Interviewer: The target is a ThiS family protein from Actinomycetes: MTQVRYFAAAAEAAGRHGESLAAATVGELRELMVARHGETLERVLSRCSLLVDGVASPDDVFLDDDTVVDVLPPFAGG

The starting antibody Fv, numbered sequentially along each chain, is: VH: QVQLVESGGGLIQPGGSLRLSCAVSGFTFSKASMTWVRQAPGKGLEWVSVILRLGSTRYADSVVGRFTISRDNSKNTLYLQMNSLRAEDTAVYYCASELSRKSQSFALDYWGQGTLVTVSS VL: DIQMTQSPSTLSASVGDRVTITCRASQSFDNFAAWYQQKPGKAPKLLIYDTSKLQSGVPSRFSGSGSGTEFTLTISSLQPDDFATYYCQQIDGGFVLTFGQGTKVDIK

Designer: Every structure and binding outcome here is computed rather than measured.

Interviewer: Tell me what the light-chain mutation L:G94Y does to affinity for the target.

Designer: Raises it, by prediction. This CDR-L3 glycine only grazes target Met1 and Ala22, whereas tyrosine rests against both. The added surface probably outweighs a contact lost between the heavy chain's H:Arg101 and target Glu39. This candidate becomes the template, the design we build on and compare against.

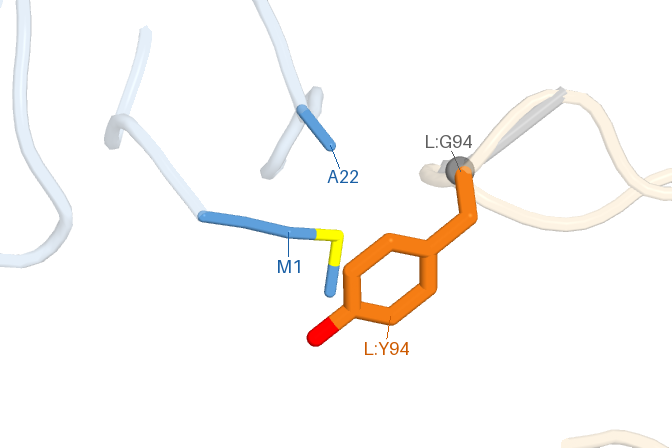
L:G94Y is shown with the old residue in gray, the new in orange, and target Met1 and Ala22 in blue. Dashes in these pictures mark polar contacts in a single prediction; only those that persist from model to model count as bonds in the text.

Interviewer: How's binding affected by H:L54Q, H:S56V, H:Q104T and H:S105G together?

Designer: Positively, in the prediction. In CDR-H2, H:Gln54 keeps leucine's contacts with target Glu31, while H:Val56 trades a hydrogen bond for packing against target Glu28 and Glu31. In CDR-H3, the backbone hydrogen bond to target Arg36 passes from H:Gln104 to H:Gly105, and the backbones of L:Ile91 and L:Asp92 now bond to that arginine too. No single mutation can take the credit, and all four enter the template.

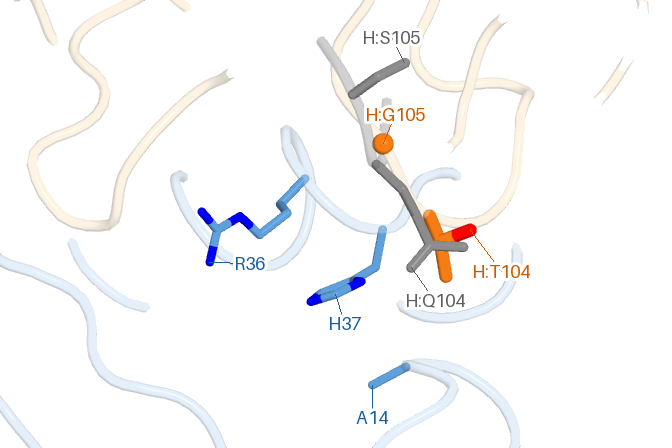
H:Q104T and H:S105G appear with target Ala14, Arg36 and His37.

Interviewer: Any binding benefit from H:V56I with L:F32A?

Designer: None. The pair is a predicted liability. H:Ile56 adds a contact with target Leu32, but alanine in CDR-L1 removes the ring that lies against target Arg16 and Arg36. That loss may be the cost, though this candidate cannot separate the two mutations. Neither is kept.

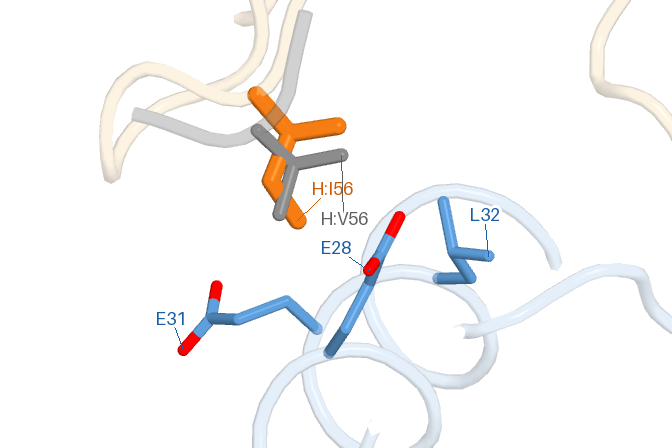
H:V56I appears with target Glu28, Glu31 and Leu32.

Interviewer: Does the candidate with H:R58K, H:F106Y, L:D30E and L:Y94I enhance binding?

Designer: No, it greatly reduces predicted binding, so the template stands. There, H:Arg58 bonds to target Glu28 and the Ala22 backbone, H:Phe106 covers target Ala35, L:Asp30 skims target Arg16, and L:Tyr94 meets target Met1 and Ala22. The candidate cannot be placed reliably on the target, so I can't say which change hurts.

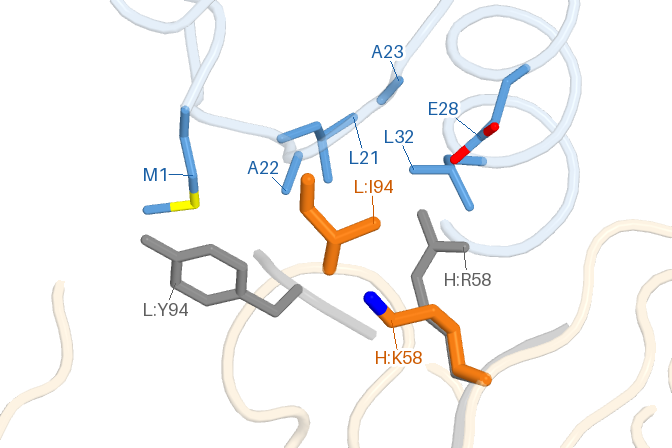
L:Y94I and H:R58K are overlaid on the template's pose, near target Met1, Ala22 and Glu28.

Interviewer: With L:D92E, does the binder become less sticky toward the target?

Designer: Yes, it is predicted to be far less sticky. L:Asp92 in CDR-L3 bonds to target Arg36 through its backbone. Glutamate keeps the charge and adds just one methylene, yet no dependable binding arrangement emerges. The backbone contact doesn't explain that sensitivity. Aspartate stays.

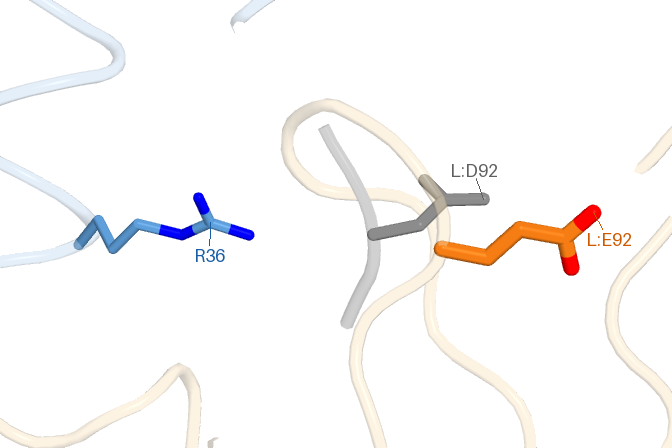
L:D92E is overlaid on the template's pose beside target Arg36.

Interviewer: Is L:I91L something I'd regret ordering, binding-wise?

Designer: Not really; predicted binding is about the same. Isoleucine makes a backbone hydrogen bond to target Arg36, while leucine leans against that residue instead. It looks like an even trade between similar side chains, and the template keeps isoleucine.

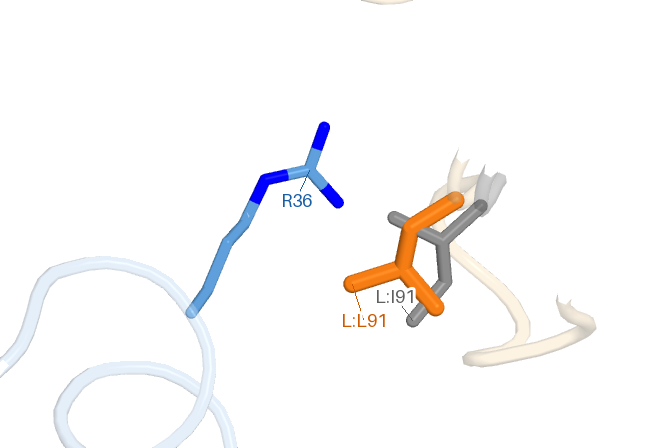
L:I91L appears beside target Arg36.

Interviewer: Tell me what H:E98K does to affinity.

Designer: Raises it greatly, by prediction. This CDR-H3 glutamate hardly reaches target Ala35, but lysine can donate a hydrogen bond to its backbone. H:Lys31 and H:Ser100 also engage target Glu39, and the backbone bond to target Arg36 moves from H:Gly105 to H:Thr104. Reversing the charge plausibly suits a target surface carrying Glu31, Glu39 and Glu42. Lysine joins the template.

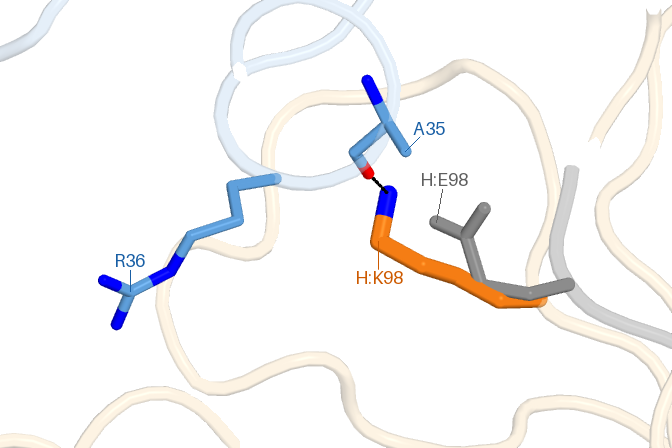
H:E98K appears with target Ala35 and Arg36.

Interviewer: How's binding affected by H:L52I?

Designer: Very negatively, as modelled. Both isomers touch target Glu31, Leu32 and Ala35, but with isoleucine, H:Gln54 loses its backbone bond to target Glu31 and H:Ser100 lets go of target Glu39. Branching closer to the backbone may shift how the loops sit. Leucine stays.

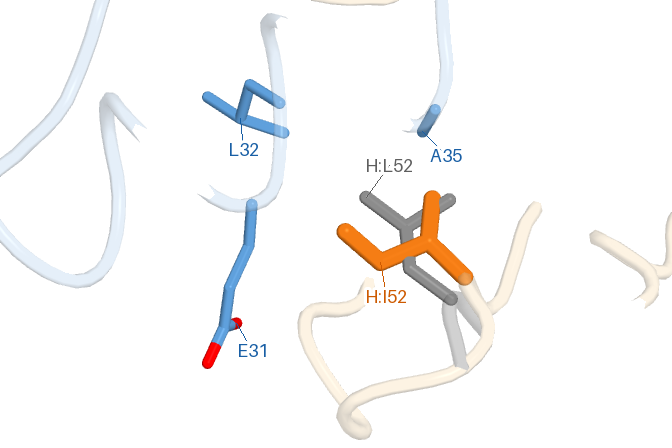
H:L52I appears with target Glu31, Leu32 and Ala35.

Interviewer: Any binding benefit from H:T104I?

Designer: No predicted benefit, and no real harm. Isoleucine retains the backbone bond to target Arg36 and adds contact with target His37, while H:Lys102 gains a bond to the backbone of target Ala14. These extra contacts bring no clear advantage, so threonine remains.

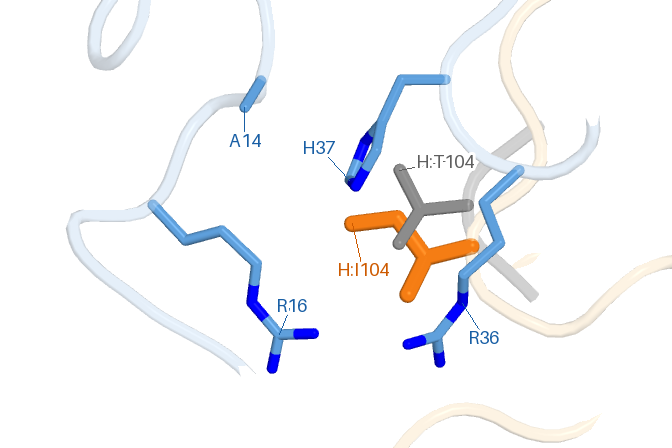
H:T104I appears with target Ala14, Arg16, Arg36 and His37.

Interviewer: Does L:G93S enhance binding to the target?

Designer: No, it sharply reduces predicted binding. Serine preserves glycine's backbone pairing with target Ala22 and adds contacts with target Met1 and Ser20. Across the interface, however, H:Lys31 and H:Ser100 both lose target Glu39. Making room for even a small side chain may tilt the antibody, and the template keeps glycine.

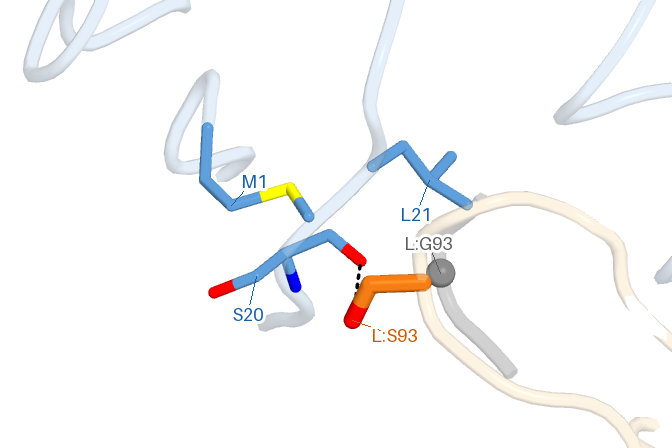
L:G93S appears with target Met1, Ser20 and Leu21.

Interviewer: With H:V56R, does the binder become less sticky?

Designer: Yes, much less sticky in the prediction. Arginine forms salt bridges with target Glu28 and Glu31, where valine simply nestles. But H:Leu52 comes away from target Glu31 and Leu32, and H:Gln54 loses its backbone bond. The bulk seems to disrupt more than the charge pairing repays, so valine stays.

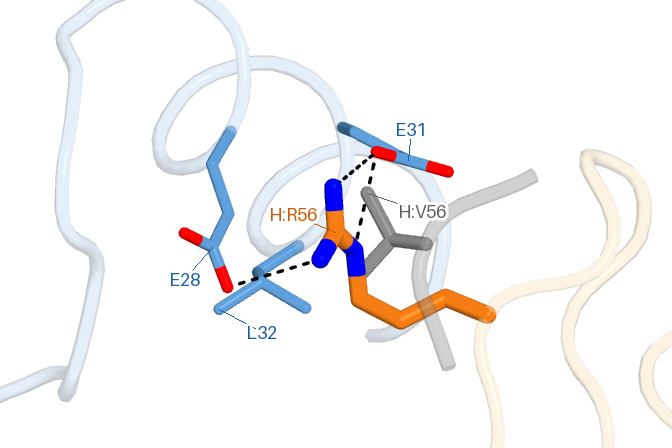
H:V56R appears with target Glu28, Glu31 and Leu32.

Interviewer: Is L:Y94R something I'd regret ordering?

Designer: Probably; predicted binding gets worse. Arginine still meets target Ala22 but gives up tyrosine's contact with target Met1. An aromatic ring is likely a better partner for methionine than a flexible, charged chain. Tyrosine remains.

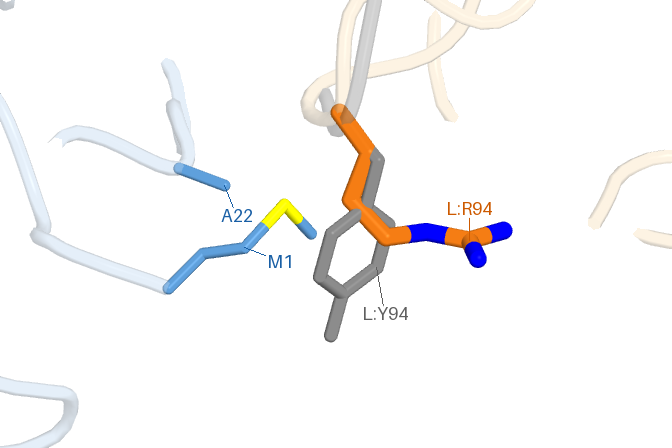
L:Y94R appears with target Met1 and Ala22.

Interviewer: Tell me what L:D30N does to affinity.

Designer: Lowers it steeply, by prediction. In the current template, this CDR-L1 aspartate forms salt bridges with target Arg16 and Arg36. Asparagine has nearly the same shape without the charge, and leaves the binder's placement uncertain. That suggests the charge matters, and aspartate stays.

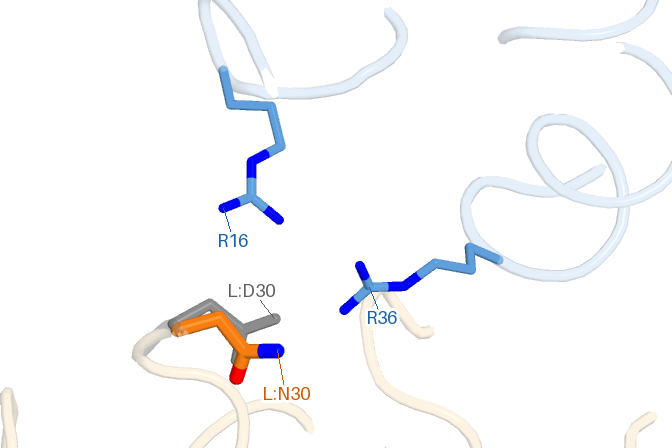
L:D30N is overlaid on the template's pose with target Arg16 and Arg36.

Interviewer: How's binding affected by H:V56T?

Designer: Negatively, as computed. Threonine keeps valine's contact with target Glu28, but hydrogen bonds to target Glu31 in place of packing against it. The side chains are similar in size, so the hydroxyl may not repay the cost of shedding water. The template is unchanged.

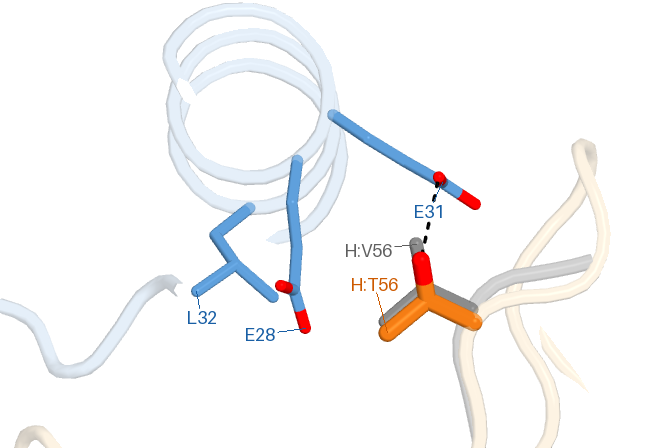
H:V56T appears with target Glu28, Glu31 and Leu32.

Interviewer: Any binding benefit from combining H:V56S, H:K98N, H:K102D and L:F29I?

Designer: None; the set is a predicted liability. H:Ser56 swaps packing for hydrogen bonds to target Glu31, and H:Asn98 loses the bond to target Ala35. H:Asp102 leaves target Ala13 and only brushes target His37, Gly38 and Thr40, while L:Ile29 loses a faint contact with target Ser20. The blame can't be assigned to any one of them, and the set is dropped.

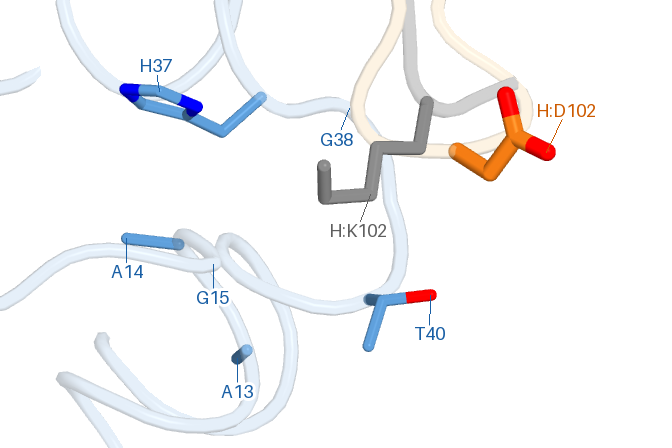
H:K102D appears with target Ala13, His37, Gly38 and Thr40.

Interviewer: Does the candidate with H:K31H, H:V56M, H:R58Q and H:K98M enhance binding?

Designer: No, predicted binding falls a long way. It replaces H:Val56 and three positive residues, which bond to target Glu39, Glu28, Ala22 and Ala35. Removing so much charge opposite an acidic surface could explain it, but there is no trustworthy model of the complex to check. The template stands.

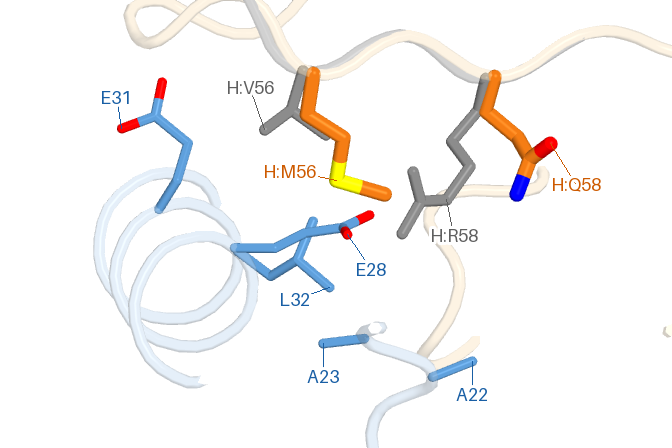
H:V56M and H:R58Q are overlaid on the template's pose, near target Ala22, Glu28 and Glu31.

Interviewer: With H:K102D and H:T104H, does the binder become less sticky?

Designer: No, it is predicted to become stickier. H:Asp102 exchanges lysine's contact with target Ala13 for hydrogen bonds to target Thr40 and the Glu39 backbone. H:His104 keeps the backbone bond to target Arg36, and both touches and hydrogen bonds to target Ala14 and His37. These gains apparently outweigh a lost salt bridge between H:Lys31 and target Glu39. Neither mutation is tested alone, and both enter the template.

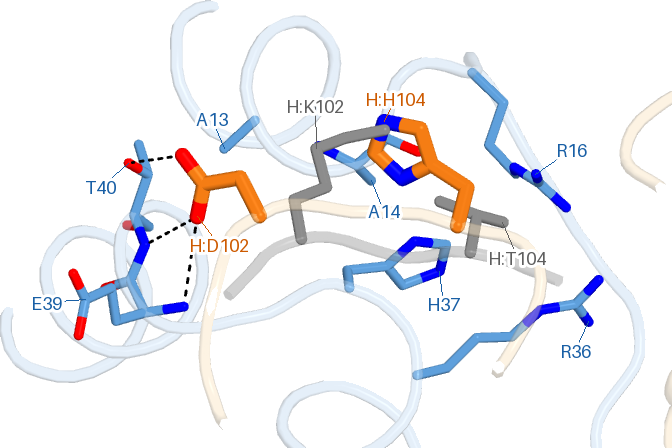
H:T104H and H:K102D appear with target Ala14, Arg36, His37, Glu39 and Thr40.

Interviewer: Which design comes out best overall?

Designer: That last template, which is predicted to bind far better than the start and has a confidently modelled interface. It carries H:L54Q, H:S56V, H:E98K, H:K102D, H:Q104H, H:S105G and L:G94Y.

Its sequence is: VH: QVQLVESGGGLIQPGGSLRLSCAVSGFTFSKASMTWVRQAPGKGLEWVSVILRQGVTRYADSVVGRFTISRDNSKNTLYLQMNSLRAEDTAVYYCASKLSRDSHGFALDYWGQGTLVTVSS VL: DIQMTQSPSTLSASVGDRVTITCRASQSFDNFAAWYQQKPGKAPKLLIYDTSKLQSGVPSRFSGSGSGTEFTLTISSLQPDDFATYYCQQIDGYFVLTFGQGTKVDIK

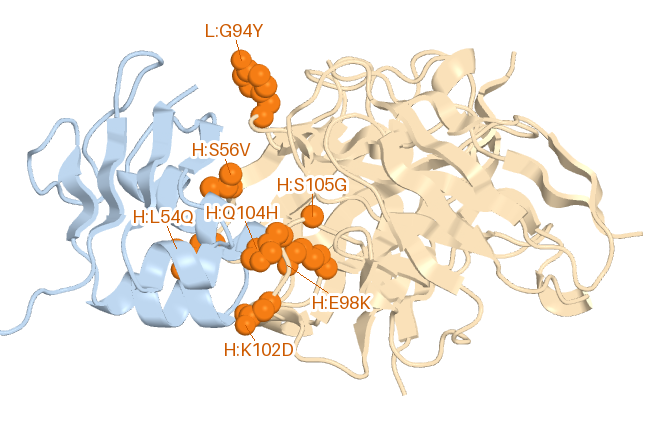
The final complex shows the target in pale blue and the binder in pale orange, with side chains that differ from the start as orange spheres.

Interviewer: So what does this target want from a binder?

Designer: Along the target helix from Glu28 to Arg36, the predictions favor closely fitting nonpolar side chains: H:Leu52, H:Val56, H:Phe106 and L:Phe95. Around them, they favor well-placed charges, with L:Asp30 between target Arg16 and Arg36, H:Arg53 and H:Arg58 facing target Glu42 and Glu28, and H:Lys98 reaching the backbone of target Ala35.

Near target Ala22, they favor the bare backbone of L:Gly93 beside the ring of L:Tyr94. Near target His37 and Thr40, they favor the hydrogen-bonding pair H:Asp102 and H:His104.

They argue against neutralizing L:Asp30, lengthening L:Asp92, giving L:Gly93 a side chain, moving the branch of H:Leu52, or making H:Val56 polar or charged. A new hydrogen bond or salt bridge can still accompany weaker predicted binding, especially when contacts elsewhere are lost.